# An antibody Fv against dual specificity protein phosphatase 1

The surface that the binder covered on dual specificity protein phosphatase 1, from flowering plants, consisted of charged and polar loops flanked by helices bearing hydrophobic side chains. All structures and binding effects described here were predicted by computation, and none was measured.

Target sequence: MEMDRDLTVRLSALWNVICLKKSFKEDRIPCQIEEGLFLGSVGAAHNKDQLKKLNITHILTIACSLPPADPNDFVCKVVCVLDTREADIKQHFDDCFNFIDEGRRSGGVLVHCFAGISRSVTITVAYLMKKLGMNLTQALEHVKSRRPQAAPNIGFMVQLKDFETALQASRVDEMQLSNV

Starting antibody: VH: QVQLLESGGKLVKPGGSLRLSCAASGFTFSKYEMIWIRQAPGKGLEWISYINGSGSTTIYADSLMGRFTISRDNAKNSLYLQMNSLRTEDTAVYYCARLPYYSSSSDYDEDSEMHWGQGTLVTVSS VL: DIVMTQSPLSLPVTPGEPASISCRSSQSFLHGDGEIEFEWYLQKPGQSPQLLIYLVSNRASGVPDRFSGSGSGTDFTLKISRVEAEDAGVYYCMQDQVFPITFGGGTKVEIK

This is the structural model for those sequences.
Amino acid sequence: MEMDRDLTVRLSALWNVICLKKSFKEDRIPCQIEEGLFLGSVGAAHNKDQLKKLNITHILTIACSLPPADPNDFVCKVVCVLDTREADIKQHFDDCFNFIDEGRRSGGVLVHCFAGISRSVTITVAYLMKKLGMNLTQALEHVKSRRPQAAPNIGFMVQLKDFETALQASRVDEMQLSNV
Amino acid sequence: QVQLLESGGKLVKPGGSLRLSCAASGFTFSKYEMIWIRQAPGKGLEWISYINGSGSTTIYADSLMGRFTISRDNAKNSLYLQMNSLRTEDTAVYYCARLPYYSSSSDYDEDSEMHWGQGTLVTVSS
Amino acid sequence: DIVMTQSPLSLPVTPGEPASISCRSSQSFLHGDGEIEFEWYLQKPGQSPQLLIYLVSNRASGVPDRFSGSGSGTDFTLKISRVEAEDAGVYYCMQDQVFPITFGGGTKVEIK
């Protein structure tokens, strides 16, 4: 058990280095989701020339093990969330939405995680649901049309479904209050 | 000891309905997410539905398109699958399964691993 | 949907010899600070599937040391260092990282 686990940890660390190098080489261009809203991997977050070309001024990092990408040149925010089924990403939605809105008013925002597949996608989908009124299916299909590898983990999908239900309940309450 | 026991599988005509049950014991049922999986005779495994611990959130495979409903009764430690508009291709062994719960808490070997029931056979035939 | 492709489909093995089963996913499980929700199961004739390996490489409770799992990205491997008669059955890989939850097509291990 101990020797097998040690070998597995070393192989996983090597794979992460290989994936990081591949991201910097092959996944370096932010995917535009909406005007001033971009999604990508750590490779996109470190592509300063592309970020400036796209008028991106803000970088939102959804990861525990990644430092701010370039805090001297960009307004950076790091939100620590693991890409695990048990991680509570929903608690961070409001803070992330505020930062995304700030970045879009300033020029543009990149929302990214390590791979640009799960955590950053979840935040972006939630944002589209809250701010553009999309349901979960519409928001996810919209993101996948721009970044086909988008795939939130099971736990994040459940949290997005819960968020959809909460948003629907809030809209009913607002309608009832406005009629009184 | 974790135990999951499915029941309710039987022969049903096409277009019919059937409710499967899964009795759970040996763990805190309401803590765990649950799924249904089926295996057609001589075929592989197919996930069909998911329900969270409280029962508030359900997710289904697209191929089922509203014909099946997953539910749970945490007071009775029971999971259910209501199957409507049954077709011959729904013939399968149906398994309930407990999804794992990986705590971020340090340092213990709780049995939080995935467990399967023994399955119950549903046959849809004229 | 993440398609899980197993190879070989059938694996006849002499007792005492090693065996290796491959599972390839259609999409990469890239991680810096998460877990890969990837499992191996053995289904013996007439039984439900039984967990062997969870989170790519961790042996489930009661699983002998001769079983090991490894992999990352799209390529995952189950190894049996010395096959025993009780290891016969159909082996499945599974991912429960994203919906829909998907399984490999199975690898039938037969004892020669």

Antibody residues are marked HC (heavy chain) or LC (light chain) and numbered sequentially along each chain; unmarked residues belong to the target. Each round altered the working design, the best so far, and was judged against it.

## The light-chain loops and their surroundings

Round 1 combined LC Q27→V, LC D33→M and LC V98→T. The glutamine had hydrogen-bonded to the Q149 backbone, and the valine had rested on A151. The aspartate had bonded to the C64 and S65 backbone and formed a salt bridge with R119. A large predicted loss followed, with no reliable binding arrangement. Losing the aspartate's polar network was a plausible cause, though no replacement was isolated.

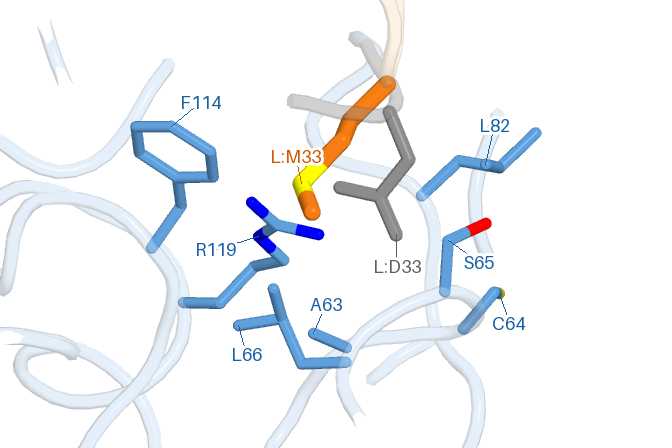
LC D33→M near C64, S65 and R119, with the old side chain gray, the new one orange and target residues blue. In every panel, a dashed line is a polar contact in that particular model; a bond that most other predictions lack is treated as absent in the text.

Round 2 paired HC T58→S with LC D96→S, at positions that had only grazed K161 and I154, respectively. The predicted gain made this the working design. Both serines remained marginal contacts, while HC I59 settled against K161. Removing a charge beside hydrophobic I154 may have helped, but the credit belonged to the pair.

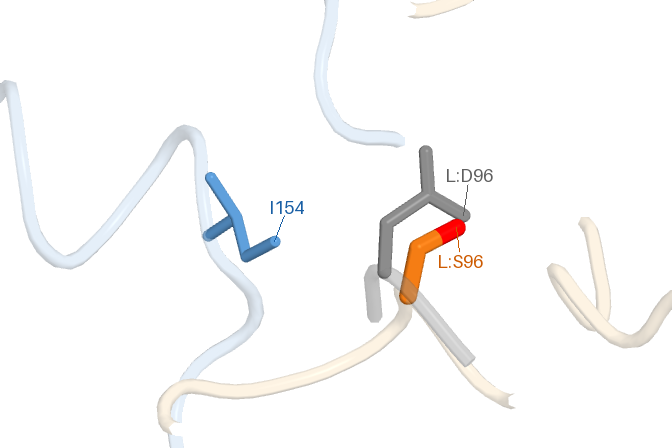
LC D96→S beside I154.

In round 3, LC S28→G changed a residue with no lasting contact, and LC F29→Y one that brushed W15. Predicted binding hardly moved, and neither was kept. The glycine skimmed I117 and the tyrosine found no steady partner, suggesting that these positions contributed little directly.

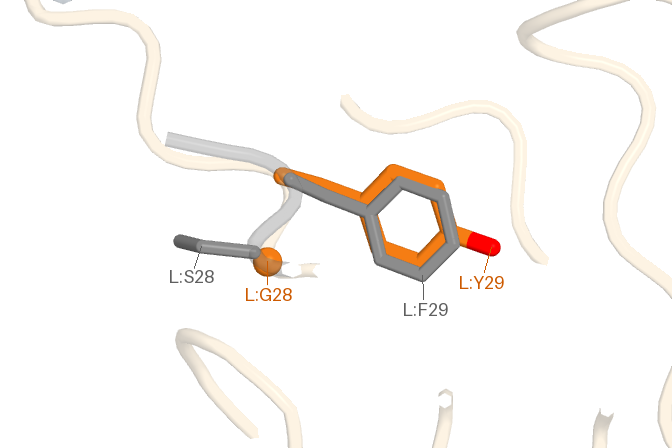
LC S28→G and LC F29→Y, with no target residue near enough to draw.

Round 4 brought HC P100→L, HC Y101→S and LC G32→H. The proline and glycine had made backbone hydrogen bonds to R85 and N16, respectively, and the tyrosine had lain against E86. With no clear predicted change, the working design stayed. The leucine preserved the R85 bond and the histidine reached F114, perhaps offsetting lost contacts with N16, D83 and E86.

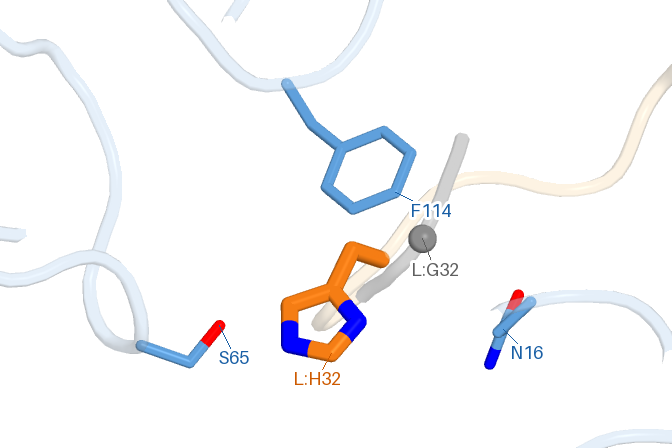
LC G32→H near N16, S65 and F114.

Round 5 introduced LC S28→F, LC H31→W and LC I101→Y. Of the old residues, only the histidine had a steady partner, hydrogen-bonding to and resting on D83. The predicted loss was large, and the complex could not be modelled with confidence. The added aromatic bulk may have crowded the loops.

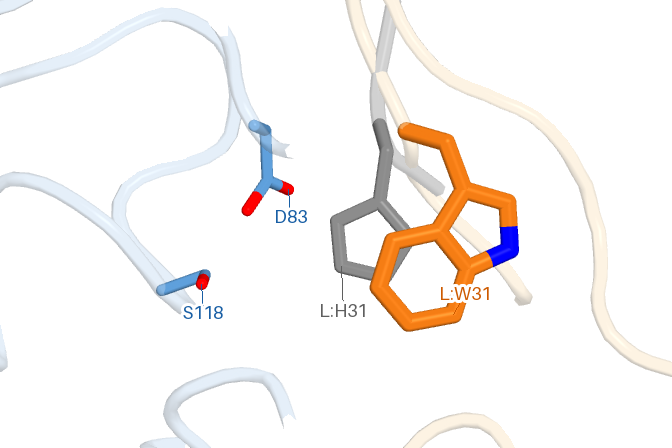
LC H31→W near D83 and S118.

Round 6 joined HC Y102→N, at a residue that lay on E86 and bonded to it through the backbone, with LC G32→F, at the glycine bonded to N16. The prediction was essentially level, and both were dropped. The asparagine scarcely reached E86, and the salt bridge from LC E37 to R85 vanished. The phenylalanine's packing against N16 and F114 possibly compensated.

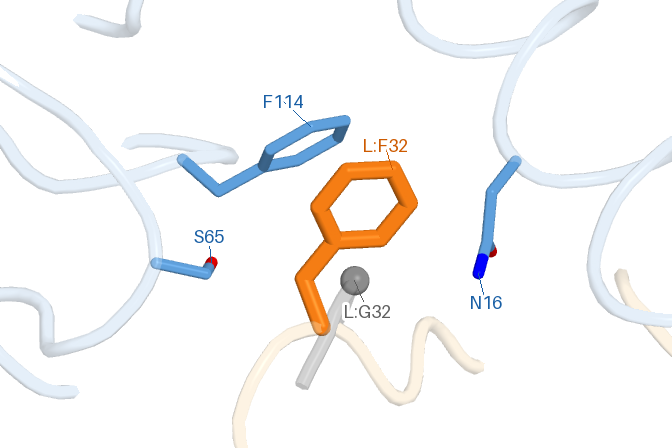
LC G32→F near N16, S65 and F114.

## The I154 helix and the loops around D83

Round 7 made the single replacement LC F99→W, where phenylalanine had nestled against I154, M157 and V158. It produced a large predicted loss. Tryptophan added a hydrogen bond to the I154 backbone but left V158, and HC I59 lost K161. The larger ring probably fitted this hydrophobic patch poorly.

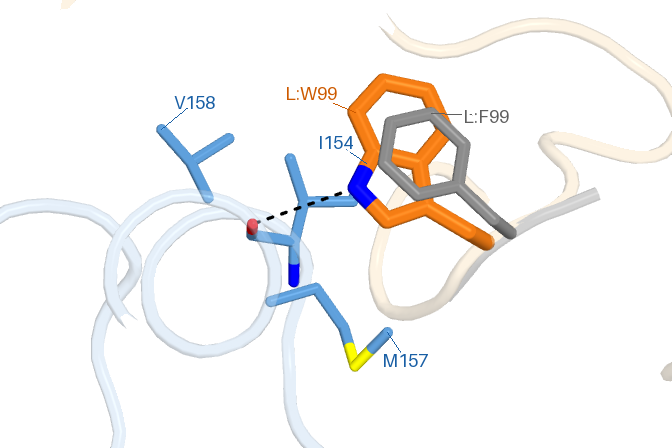
LC F99→W against I154, M157 and V158.

Round 8 tested LC D33→T alone, at the aspartate that bonded to the C64 backbone and paired with R119. The outcome was a predicted loss. Threonine only brushed N16, L82 and D83. A carboxylate can accept backbone hydrogen bonds while balancing an arginine's charge, and a neutral hydroxyl was apparently no substitute.

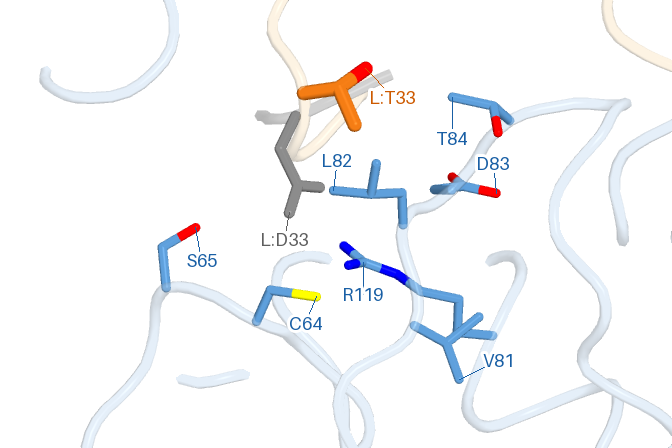
LC D33→T near C64, S65 and R119.

In round 9, HC T57→I replaced a threonine that touched V158 and K161 and hydrogen-bonded to D162. Neither gain nor loss was predicted, so threonine stayed. Isoleucine lay against the same residues without the bond, suggesting that packing could stand in for it.

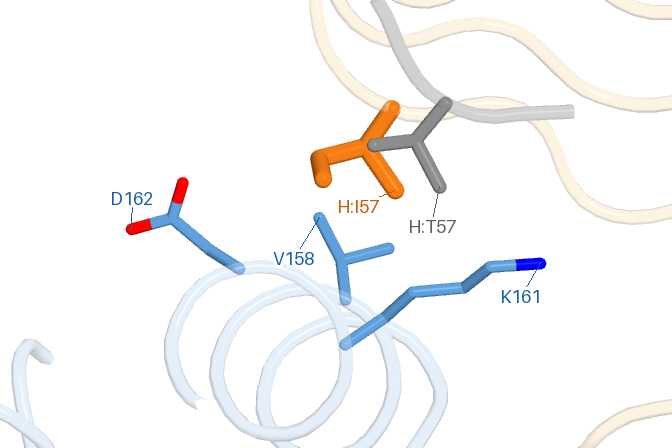
HC T57→I beside V158, K161 and D162.

Round 10 tried LC H31→N at the histidine bonded to D83. The variant was predicted to bind about as well and was not adopted. Asparagine kept the packing and bonded to the D83 backbone, so another modest hydrogen-bonding side chain seemed adequate.

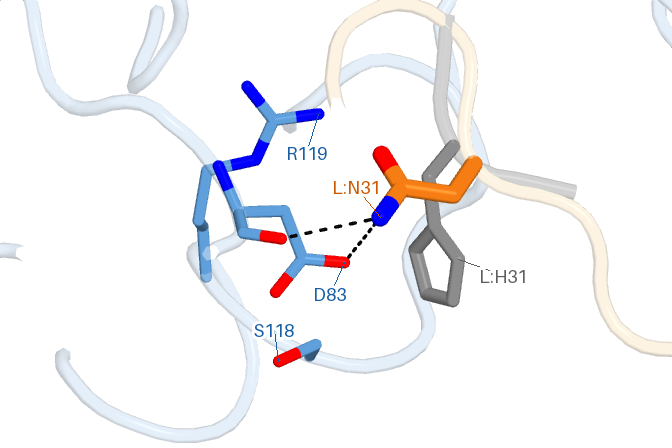
LC H31→N near D83, S118 and R119.

## The heavy-chain loop at R85

Round 11 made HC P100→R, where proline had held R85 through a backbone hydrogen bond. A predicted gain resulted, and arginine entered the working design. The bond survived, LC E35 gained a backbone bond with D83, and HC I59 left K161. The new positive charge near R85 should have been unfavorable, so the contacts did not readily explain the gain.

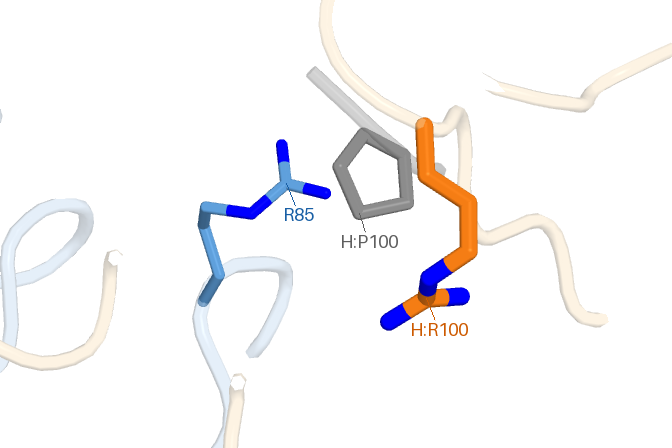
HC P100→R beside R85.

Round 12 followed with HC L99→G, at a leucine that only skimmed R85 and I154. This gave a predicted loss. Glycine made no steady contact, HC R100 lost its bond to R85, and HC Y102 stopped packing on E86, although LC H31 gained a backbone bond to R119. The leucine had probably braced the loop.

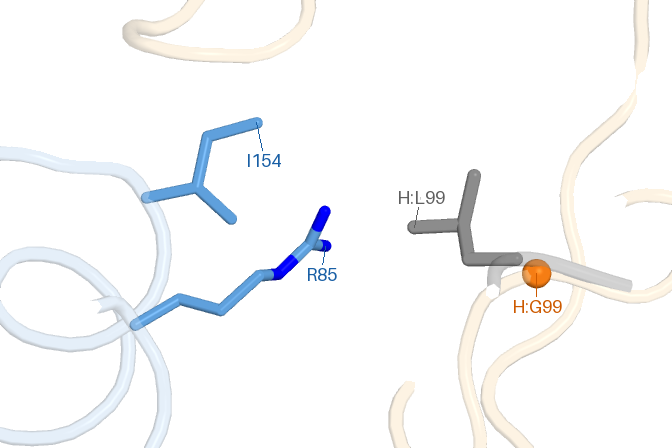
HC L99→G near R85 and I154.

Round 13 combined HC D109→S, HC S112→N and LC F29→L. Only the phenylalanine had touched the target, lightly, at W15. Together they yielded a predicted gain and were carried forward. None of the new residues made steady contact, but LC Q27 settled on Q149, LC L30 reached I18 and LC H31 bonded through the backbone to R119, while LC E35 lost its D83 bond. The effect was presumably indirect.

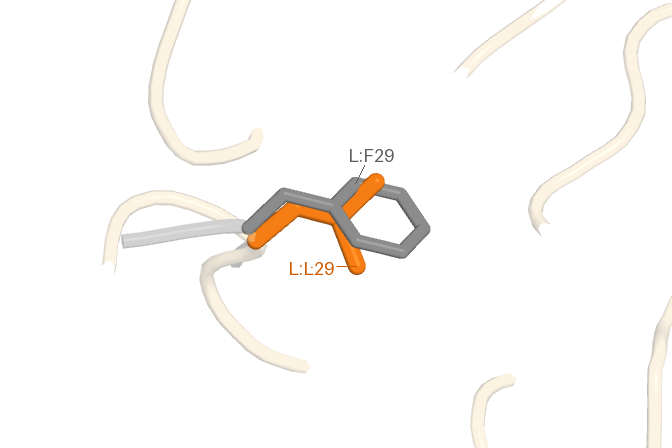
LC F29→L, with no target residue within drawing range.

## The W15 helix and the wider interface

Round 14 introduced LC L30→F, LC G32→F and LC G34→F. The leucine had fitted against W15, I18 and C19, LC G32 had a backbone bond to R119, and LC G34 had grazed D83 and T84. The predicted loss was large. The rings touched W15, F114 and L82, respectively, but the binder shifted and lost hydrogen bonds to Q149 and R119. Since LC G32→F had been tolerated in round 6, the other replacements or the combined bulk seemed likelier causes.

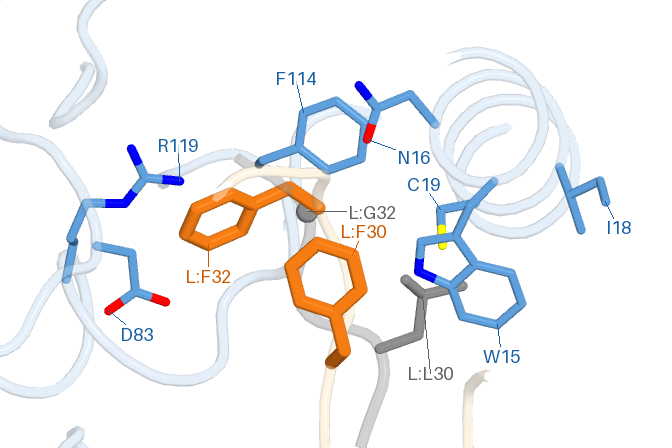
LC L30→F and LC G32→F near W15, I18, C19 and F114.

Round 15 paired HC Y102→S with LC H31→S. The tyrosine had rested on E86; the histidine had bonded to D83, touched I117 and held R119 through the backbone. The pair brought a predicted loss. HC S102 gained a hydrogen bond to E86, but LC S31 lost the D83 bond and the I117 contact, while LC Q27 and LC G32 released Q149 and R119. Serine may have been too short to support the light-chain loop.

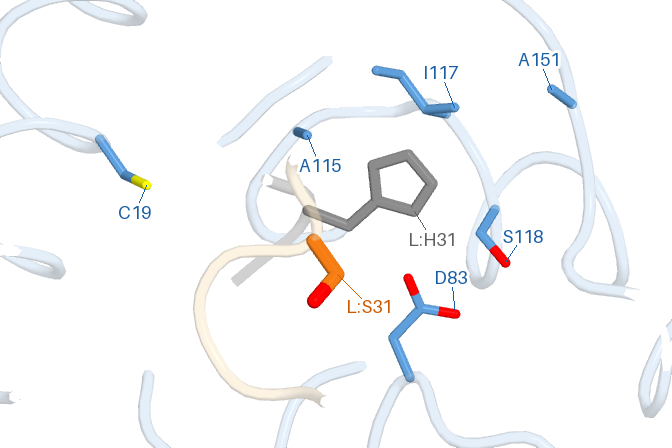
LC H31→S near D83, I117 and S118.

In round 16, HC Y50→R and LC F99→N replaced rings that had lain on V158 and on I154 and M157, respectively. A large loss was predicted, and no dependable complex emerged. Charged and polar groups were probably poor partners for this hydrophobic surface.

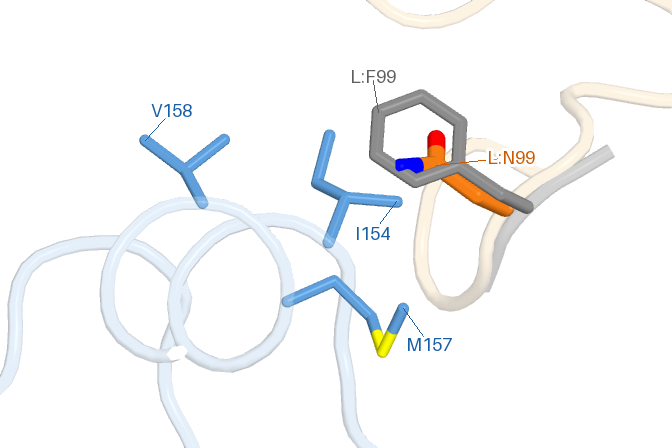
LC F99→N near I154, M157 and V158, with the variant overlaid on the earlier design's pose.

Round 17 made LC H31→L, at the histidine engaging D83, I117 and R119, and LC I36→L, at an isoleucine resting on W15. The result was a predicted loss. LC L31 retained only I117, LC L36 left W15, and neighboring residues lost contacts with N16, I18 and R119. Leucine's inability to hydrogen-bond through its side chain may have contributed, as may the lost W15 packing.

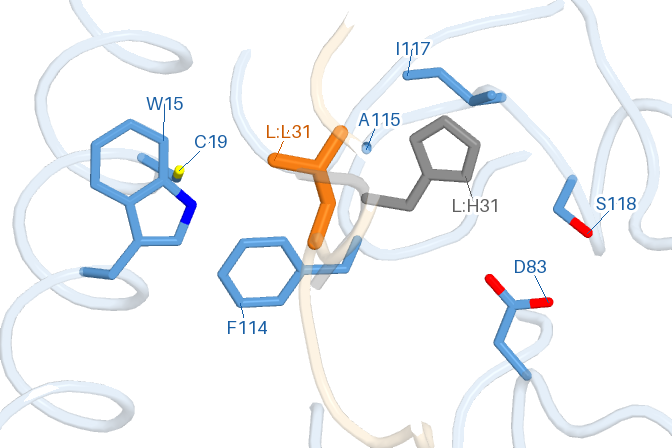
LC H31→L near D83, F114 and I117.

## What the target asked of a binder

The best design came from round 13 and showed a large predicted gain over the start, with a confidently modelled interface. It carried HC T58→S, HC P100→R, HC D109→S, HC S112→N, LC F29→L and LC D96→S.

Final sequence: VH: QVQLLESGGKLVKPGGSLRLSCAASGFTFSKYEMIWIRQAPGKGLEWISYINGSGSTSIYADSLMGRFTISRDNAKNSLYLQMNSLRTEDTAVYYCARLRYYSSSSDYSEDNEMHWGQGTLVTVSS VL: DIVMTQSPLSLPVTPGEPASISCRSSQSLLHGDGEIEFEWYLQKPGQSPQLLIYLVSNRASGVPDRFSGSGSGTDFTLKISRVEAEDAGVYYCMQSQVFPITFGGGTKVEIK

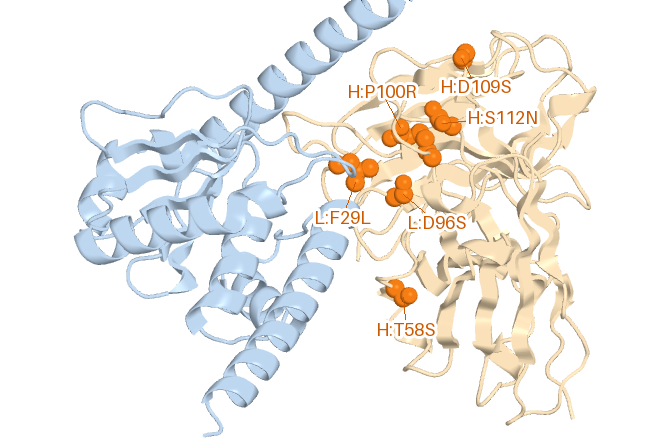
The final complex, with the target pale blue, the binder pale orange and side chains differing from the start as orange spheres.

The predictions favored a carboxylate at LC D33, facing R119 and the C64–S65 backbone, and phenylalanine at LC F99, against I154 and M157. Replacing either alone brought a predicted loss. LC H31 appeared to need a medium-sized hydrogen-bonding side chain for D83, whereas HC T57 tolerated isoleucine. At R85, the favored design had arginine at HC position 100, apparently braced by HC L99, with salt bridges from the untested HC E33 and LC E37.

Less certain support, from combined replacements, went to keeping LC L30 and LC I36 against W15, LC Q27 at Q149 and HC Y50 on V158. The predictions argued against crowding the first light-chain loop with several aromatic rings, putting polar groups on the hydrophobic I154–V158 patch, or trimming an apparent loop support to glycine. Their gains came mostly from changes beside the main side-chain contacts that left those anchors intact.